User: What is the target?

Expert: It is a polymer-forming protein from Celeribacter, possibly just one domain of it. The binder is a nanobody.

User: The target sequence is: MINLRRVMDEDRVFSESGSYDGLIARDAVVQEGVELRLQGVVGGNLVVKRGALVYLDATVGGAIRNEGGRILPVRVLEAPFLESA

The starting nanobody is: EVQLVESGGGVVQPGGSLRLSCAASGSIFRILVSAWYRQAPGKQRELVALIFRGAGPVSADSVKGRFTISRVNAKDTVYLQMNSLRPEDTALYYCYMYVTRGGDTGDYWGQGTLVTVSS

The predicted pose of the binder on its target:
Amino acid sequence: MINLRRVMDEDRVFSESGSYDGLIARDAVVQEGVELRLQGVVGGNLVVKRGALVYLDATVGGAIRNEGGRILPVRVLEAPFLESA
Amino acid sequence: EVQLVESGGGVVQPGGSLRLSCAASGSIFRILVSAWYRQAPGKQRELVALIFRGAGPVSADSVKGRFTISRVNAKDTVYLQMNSLRPEDTALYYCYMYVTRGGDTGDYWGQGTLVTVSS
Repeated sequence: MINLRRVMDEDRVFSESGSYDGLIARDAVVQEGVELRLQGVVGGNLVVKRGALVYLDATVGGAIRNEGGRILPVRVLEAPFLESA
Repeated sequence: EVQLVESGGGVVQPGGSLRLSCAASGSIFRILVSAWYRQAPGKQRELVALIFRGAGPVSADSVKGRFTISRVNAKDTVYLQMNSLRPEDTALYYCYMYVTRGGDTGDYWGQGTLVTVSS
């Protein structure tokens, strides 16, 4: 069971590469250089920082704000984007 | 400023139904997330159900199949349909909304509406 109390009480900041398929009640931020497969739901805004790479397969209720990263469809998940220079 | 007003609480027998309403008033806004919480005496407030603007409703395991959150898109009103009520559902029920207006966001709480389930 996802901890819905945490989801409703905070934004989510992704500072490590990986994947996420849960529920974020407010905003999600993908930090610089982070590679993330994002599924599930973001209730608010999705912010993608410089150098971040997001394989987006989530519903985003608010705005998608790309601040110098890349946002790709989930069908390219087998591409080797796990390392950055 | 946004104000949330809950209504629909009351006293009902076990197995009964109630429909809670939450009306938002104030500045023009877009509701991104709506939820219902409840708090029984001596207990922590807990999430009951939530609904996203672009995704279907989610209910807590304790009420799954019995409670359904819904939203009327033409109005800033959110409902909680409560079926098969049990004594342990007795609590003060709060409405919550996460809203946006032109990029500005805010979260708002109602004052609560009391639901009592007893014989």

Where is the site?

Expert: It lies on target loops, around Leu23, Arg26, Asp27, Val41 and Gly43. Nanobody numbering runs sequentially along the chain. Every structure and binding effect here is computed, not measured. Each design modifies the parent sequence, the best so far, and replaces it only if predicted to be better.

User: The binder's Phe52, in CDR2, rests against target Leu23, Val41 and Gly43. Does Phe52→Tyr improve binding?

Expert: No, predicted binding is far worse, and no reliable pose emerges. This nonpolar patch may have no room or partner for the added hydroxyl.

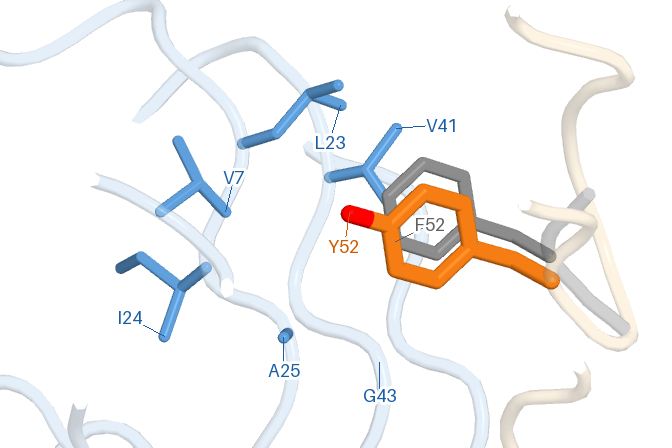
Phe52→Tyr near target Leu23, Val41 and Gly43, with the old side chain gray, the new one orange and target residues blue. The close-ups each come from a single predicted structure, whose polar contacts are dashed; some don't hold up in repeat predictions, and the text doesn't count them.

User: Gly54 in CDR2 only grazes target Thr59. Would the nanobody bind better or worse after Gly54→Phe?

Expert: Better, by prediction, so this becomes the parent sequence. The ring lies on target Thr59 and Gly61, and binder Arg53 now also sits against Gly61. Phenylalanine probably covers surface that glycine leaves bare.

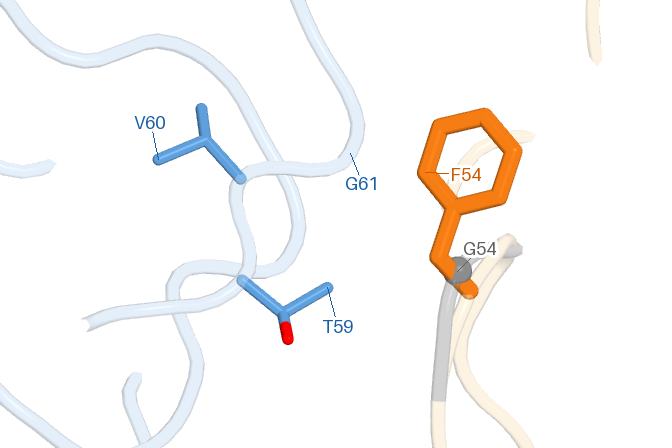
Gly54→Phe beside target Thr59, Val60 and Gly61.

User: That Arg53 also hydrogen-bonds to the backbone of target Gly61. Would the Arg53→Asn variant bind less well than the parent?

Expert: Yes, it is expected to bind less well. Asparagine hardly reaches Gly61, probably because it is too short. Binder Arg30 picks up a backbone bond there, but Ala55 leaves target Val41.

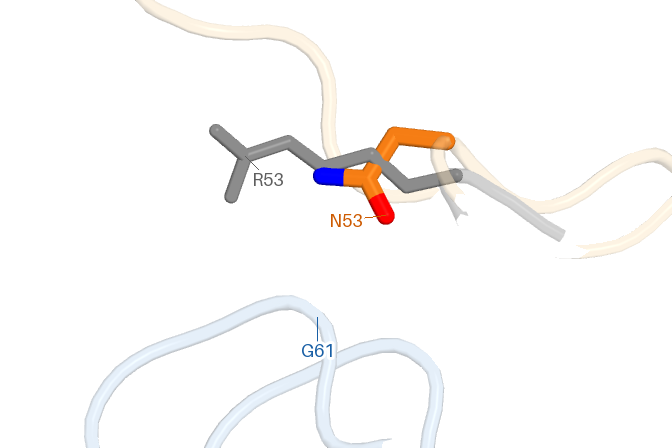
Arg53→Asn beside target Gly61.

User: Val33 in CDR1 contacts target Met8 and Gly43. Would Val33→Thr compromise the binder's hold?

Expert: Unlikely; the modelled hold tightens, and the change is kept. Threonine settles against target Ala25 and hydrogen-bonds to its backbone. It resembles valine in size, so the hydroxyl plausibly explains the gain.

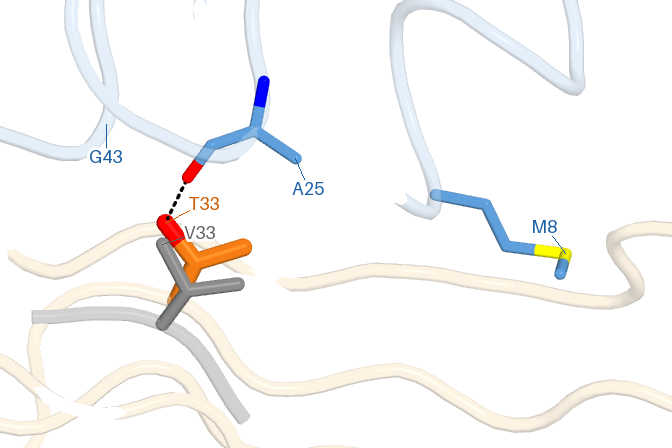
Val33→Thr near target Met8, Ala25 and Gly43.

User: Leu50 in CDR2 now just brushes target Val7, while Arg30 in CDR1 and Gly106 in CDR3 make no lasting contact. Do Arg30→Ile, Leu50→Met and Gly106→Asn together improve binding?

Expert: Yes, predicted binding improves, and all three enter the parent sequence. Met50 nestles against target Val7 and Ala25, while the other two still lack steady contacts. Methionine's flexible reach may help, but no change can be credited alone.

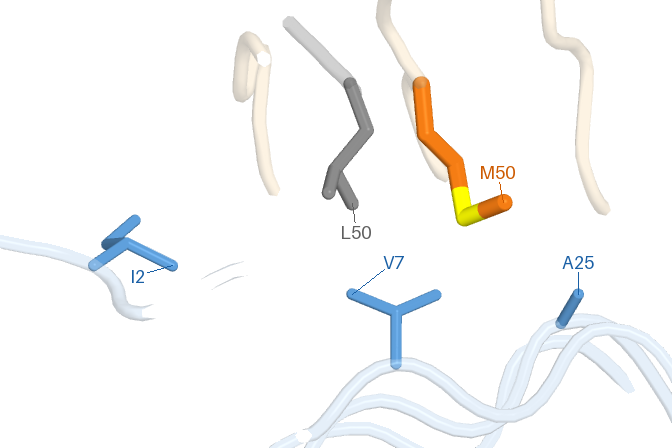
Leu50→Met near target Ile2, Val7 and Ala25.

User: Tyr98 in CDR3 lies against target Arg26, Asp27 and Gly44, and hydrogen-bonds to Asp27. Is binding better or worse after Tyr98→Glu?

Expert: Much worse in the prediction, with no dependable pose. Glutamate removes the ring and would put a negative charge near Asp27, both plausible penalties.

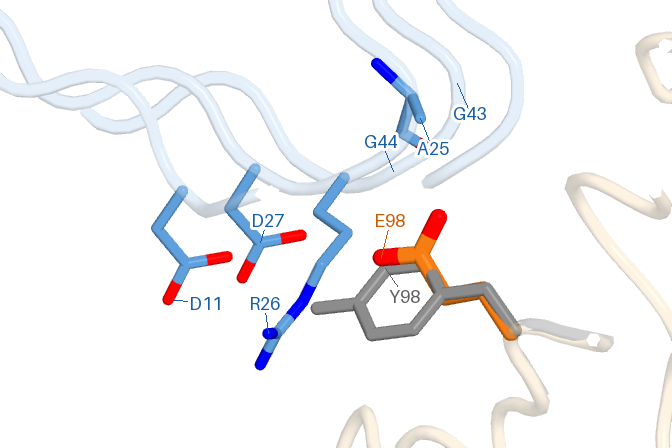
Tyr98→Glu near target Arg26, Asp27 and Gly44.

User: Binder Met50 touches target Val7 and Ala25. Would Met50→Tyr bind less well?

Expert: Yes, the computed binding weakens. The pose shifts and tyrosine meets target Met8 and Leu23 instead. The binder's framework residues also lose contacts, Tyr37 with Asp9 and Val58 with Leu23. The rigid ring seems too bulky for methionine's place.

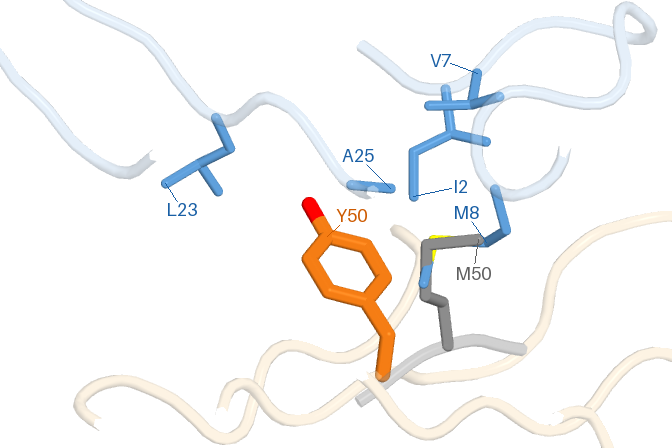
Met50→Tyr near target Val7, Met8, Leu23 and Ala25.

User: Would Tyr98→Gln, replacing the binder's ring against target Arg26, Asp27 and Gly44, loosen the hold?

Expert: Yes, the predicted hold is far weaker. Glutamine keeps the Arg26 contact and the hydrogen bond to Asp27, but loses the close fit against Asp27 and Gly44. That bond alone is apparently insufficient.

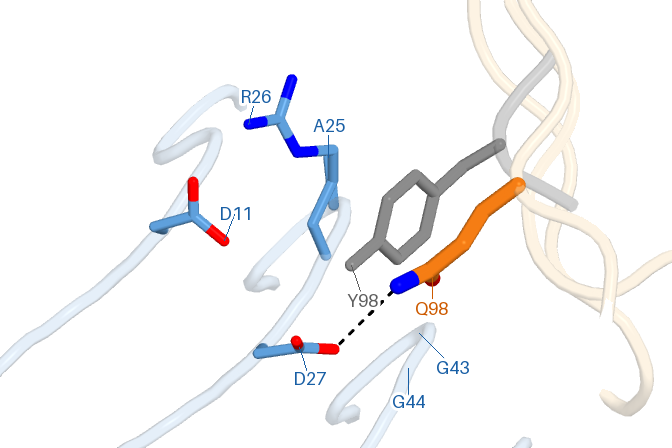
Tyr98→Gln near target Arg26, Asp27 and Gly44.

User: Does Tyr98→His, at that same spot, improve binding?

Expert: No, it is predicted to be roughly neutral, so tyrosine stays. Histidine touches target Arg26 and bonds to Asp27, much as glutamine does, so those contacts don't explain the difference. Its flat aromatic ring may be what matters.

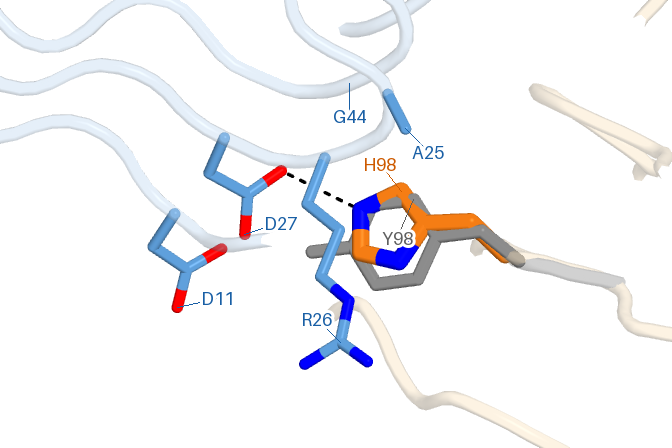
Tyr98→His near target Arg26, Asp27 and Gly44.

User: Would the nanobody bind better or worse with Tyr98→Leu there?

Expert: Worse, according to the model. Leucine retains only the contact with target Arg26, and a new salt bridge from binder Asp104 to target Arg65 doesn't compensate. Nonpolar bulk seems a poor substitute for a ring.

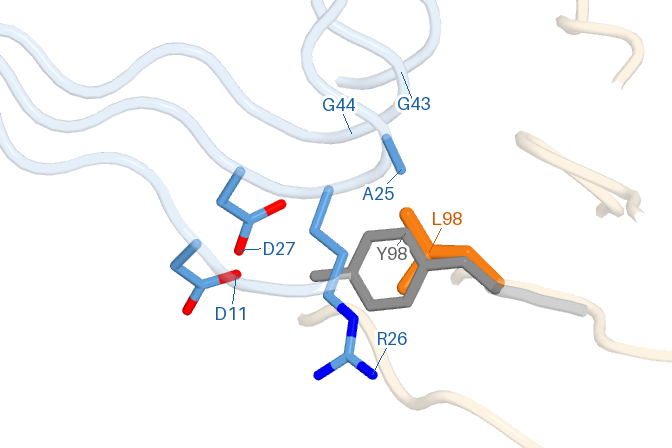
Tyr98→Leu near target Arg26, Asp27 and Gly44.

User: The binder's Phe54 sits on target Gly61. Would Phe54→Tyr bind less well?

Expert: No, it is expected to bind about as well, and the parent stands. Tyrosine covers target Thr59 and Gly61. Its hydroxyl may simply point into solvent.

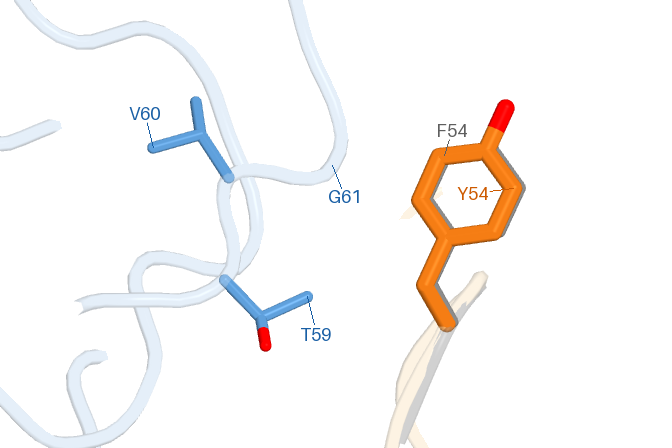
Phe54→Tyr beside target Thr59, Val60 and Gly61.

User: Binder Phe52 covers the target's Leu23 patch, Tyr98 bonds to Asp27, and Asp107 in CDR3 forms a salt bridge with Arg26. Would Phe52→Val, Tyr98→His and Asp107→Asn together compromise the hold?

Expert: Yes, severely in the prediction, which finds no trustworthy pose. Histidine is tolerated alone, so suspicion falls on the smaller side chain at 52, the lost charge at 107, or both.

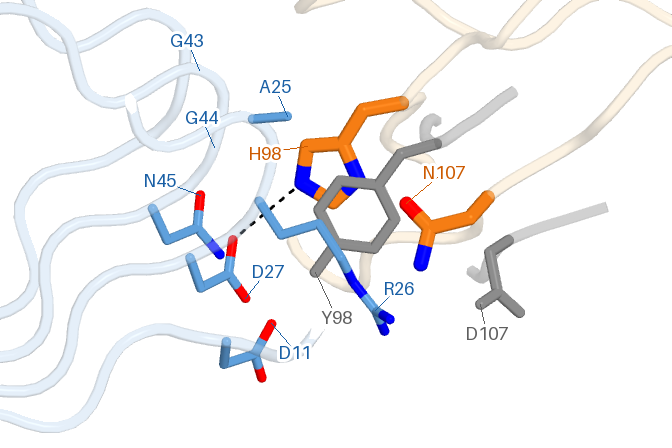
Tyr98→His and Asp107→Asn near target Arg26, Asp27 and Asn45.

User: Does Phe52→Leu alone, against target Leu23, Val41 and Gly43, improve binding?

Expert: No, it makes predicted binding far worse. Leucine keeps Val41 and Gly43 but loses Leu23, which binder Val58 also leaves. Since tyrosine fares badly too, the patch appears to need phenylalanine's particular size and nonpolar character.

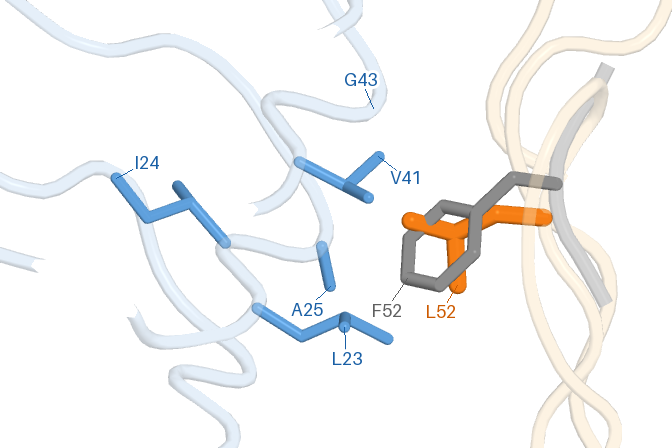
Phe52→Leu near target Leu23, Val41 and Gly43.

User: In CDR2, Met50 meets target Val7 and Ala25, Arg53 bonds to Gly61, and Ala55 touches Val41. Is binding better or worse after Met50→Ile, Arg53→Thr and Ala55→Phe?

Expert: Worse, as modelled. Phe55 spreads over target Ile2, Leu23 and Val41, but Ile50 only skims the surface and Thr53 has no stable contact. Those losses may outweigh the added ring, though the effects can't be separated.

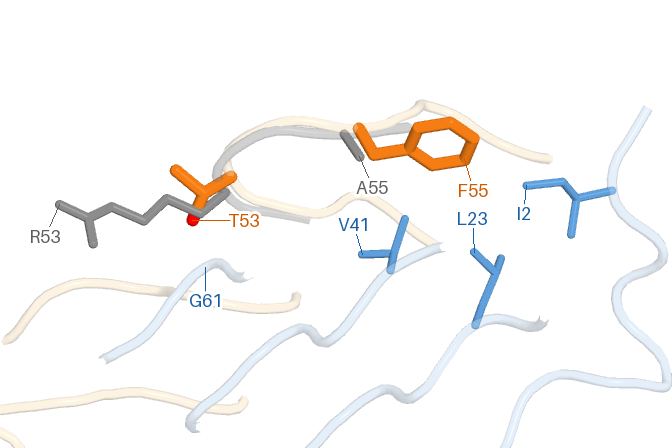
Ala55→Phe and Arg53→Thr near target Ile2, Leu23, Val41 and Gly61.

User: Binder Tyr96 in CDR3 grazes target Arg26, Asp107 pairs with that arginine, and Met50 lies on Val7 and Ala25. Would a design with Met50→Val, Tyr96→Ile and Asp107→Glu bind less well?

Expert: Yes, far less well by prediction, and without a credible pose. Valine may fall short, or the longer acid may misplace the salt bridge, but no contacts are available to single out a cause.

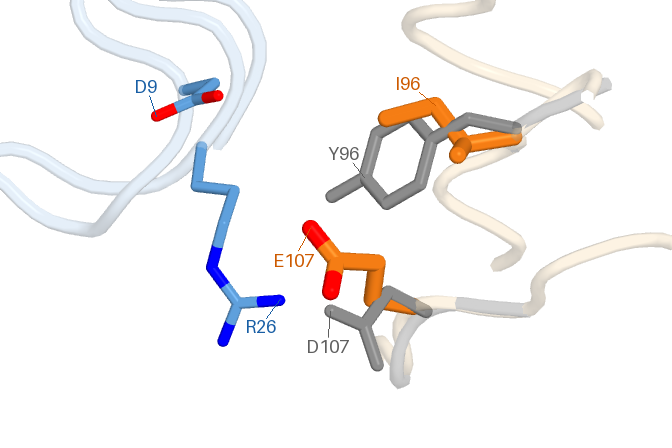
Asp107→Glu and Tyr96→Ile, overlaid on the parent's pose, near target Asp9 and Arg26.

User: Tyr98→Phe removes the binder hydroxyl that can bond to target Asp27. Would it compromise the hold?

Expert: Unlikely; the predicted hold stays about the same, and the parent is unchanged. Phenylalanine still lies against target Arg26, Asp27 and Gly44 without the bond. This supports the ring as the important feature.

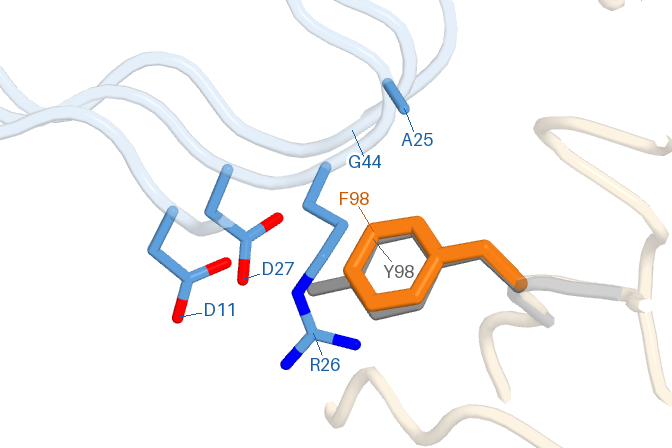
Tyr98→Phe near target Arg26, Asp27 and Gly44.

User: Does Phe54→Pro, replacing the binder's ring on target Gly61, improve binding?

Expert: No, computed binding is much worse. Proline touches target Thr59 and Gly61, but its neighbors lose their fit, Arg53 against Gly61 and Ala55 against Val41. Its constrained backbone probably distorts CDR2.

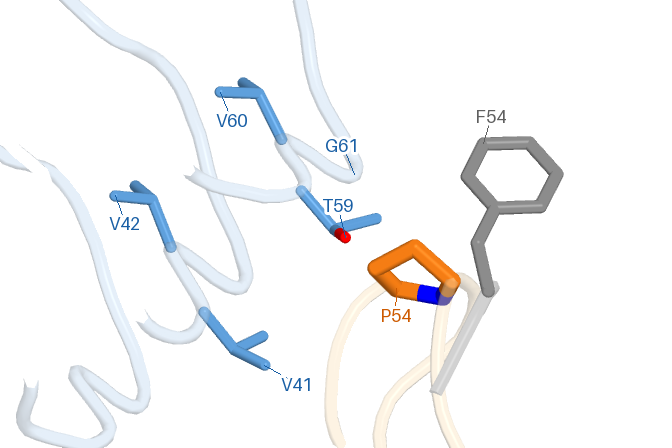
Phe54→Pro near target Val41, Thr59 and Gly61.

User: Which design is best overall?

Expert: The one carrying Arg30→Ile, Val33→Thr, Leu50→Met, Gly54→Phe and Gly106→Asn. It is predicted to bind far better than the start, with moderate confidence in the modelled interface.

Its sequence is: EVQLVESGGGVVQPGGSLRLSCAASGSIFIILTSAWYRQAPGKQRELVAMIFRFAGPVSADSVKGRFTISRVNAKDTVYLQMNSLRPEDTALYYCYMYVTRGGDTNDYWGQGTLVTVSS

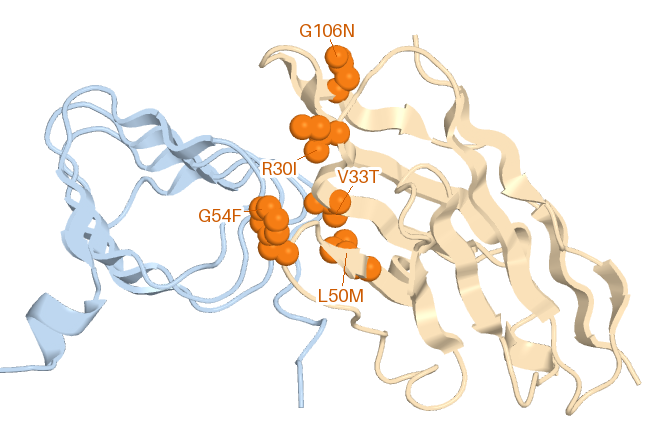
The final complex, with the target pale blue, the binder pale orange and side chains that differ from the start as orange spheres.

User: What does this target want from a binder?

Expert: The predictions favor phenylalanine at binder position 52, over target Leu23, Val41 and Gly43, and an aromatic ring at 98, by Arg26 and Asp27, where tyrosine, phenylalanine and histidine all serve. They also favor phenylalanine or tyrosine at 54 over Gly61, with Arg53 reaching that residue's backbone and Thr33 bonding to the backbone of Ala25.

Methionine at 50 and the salt bridge from Asp107 to target Arg26 look worth keeping, though the evidence comes largely from combined changes. The binder's Tyr37, Leu47 and Val58 add framework contacts.

The predictions argue against tyrosine or leucine at 52, nonaromatic side chains at 98, tyrosine at 50, a short side chain at 53 and proline at 54.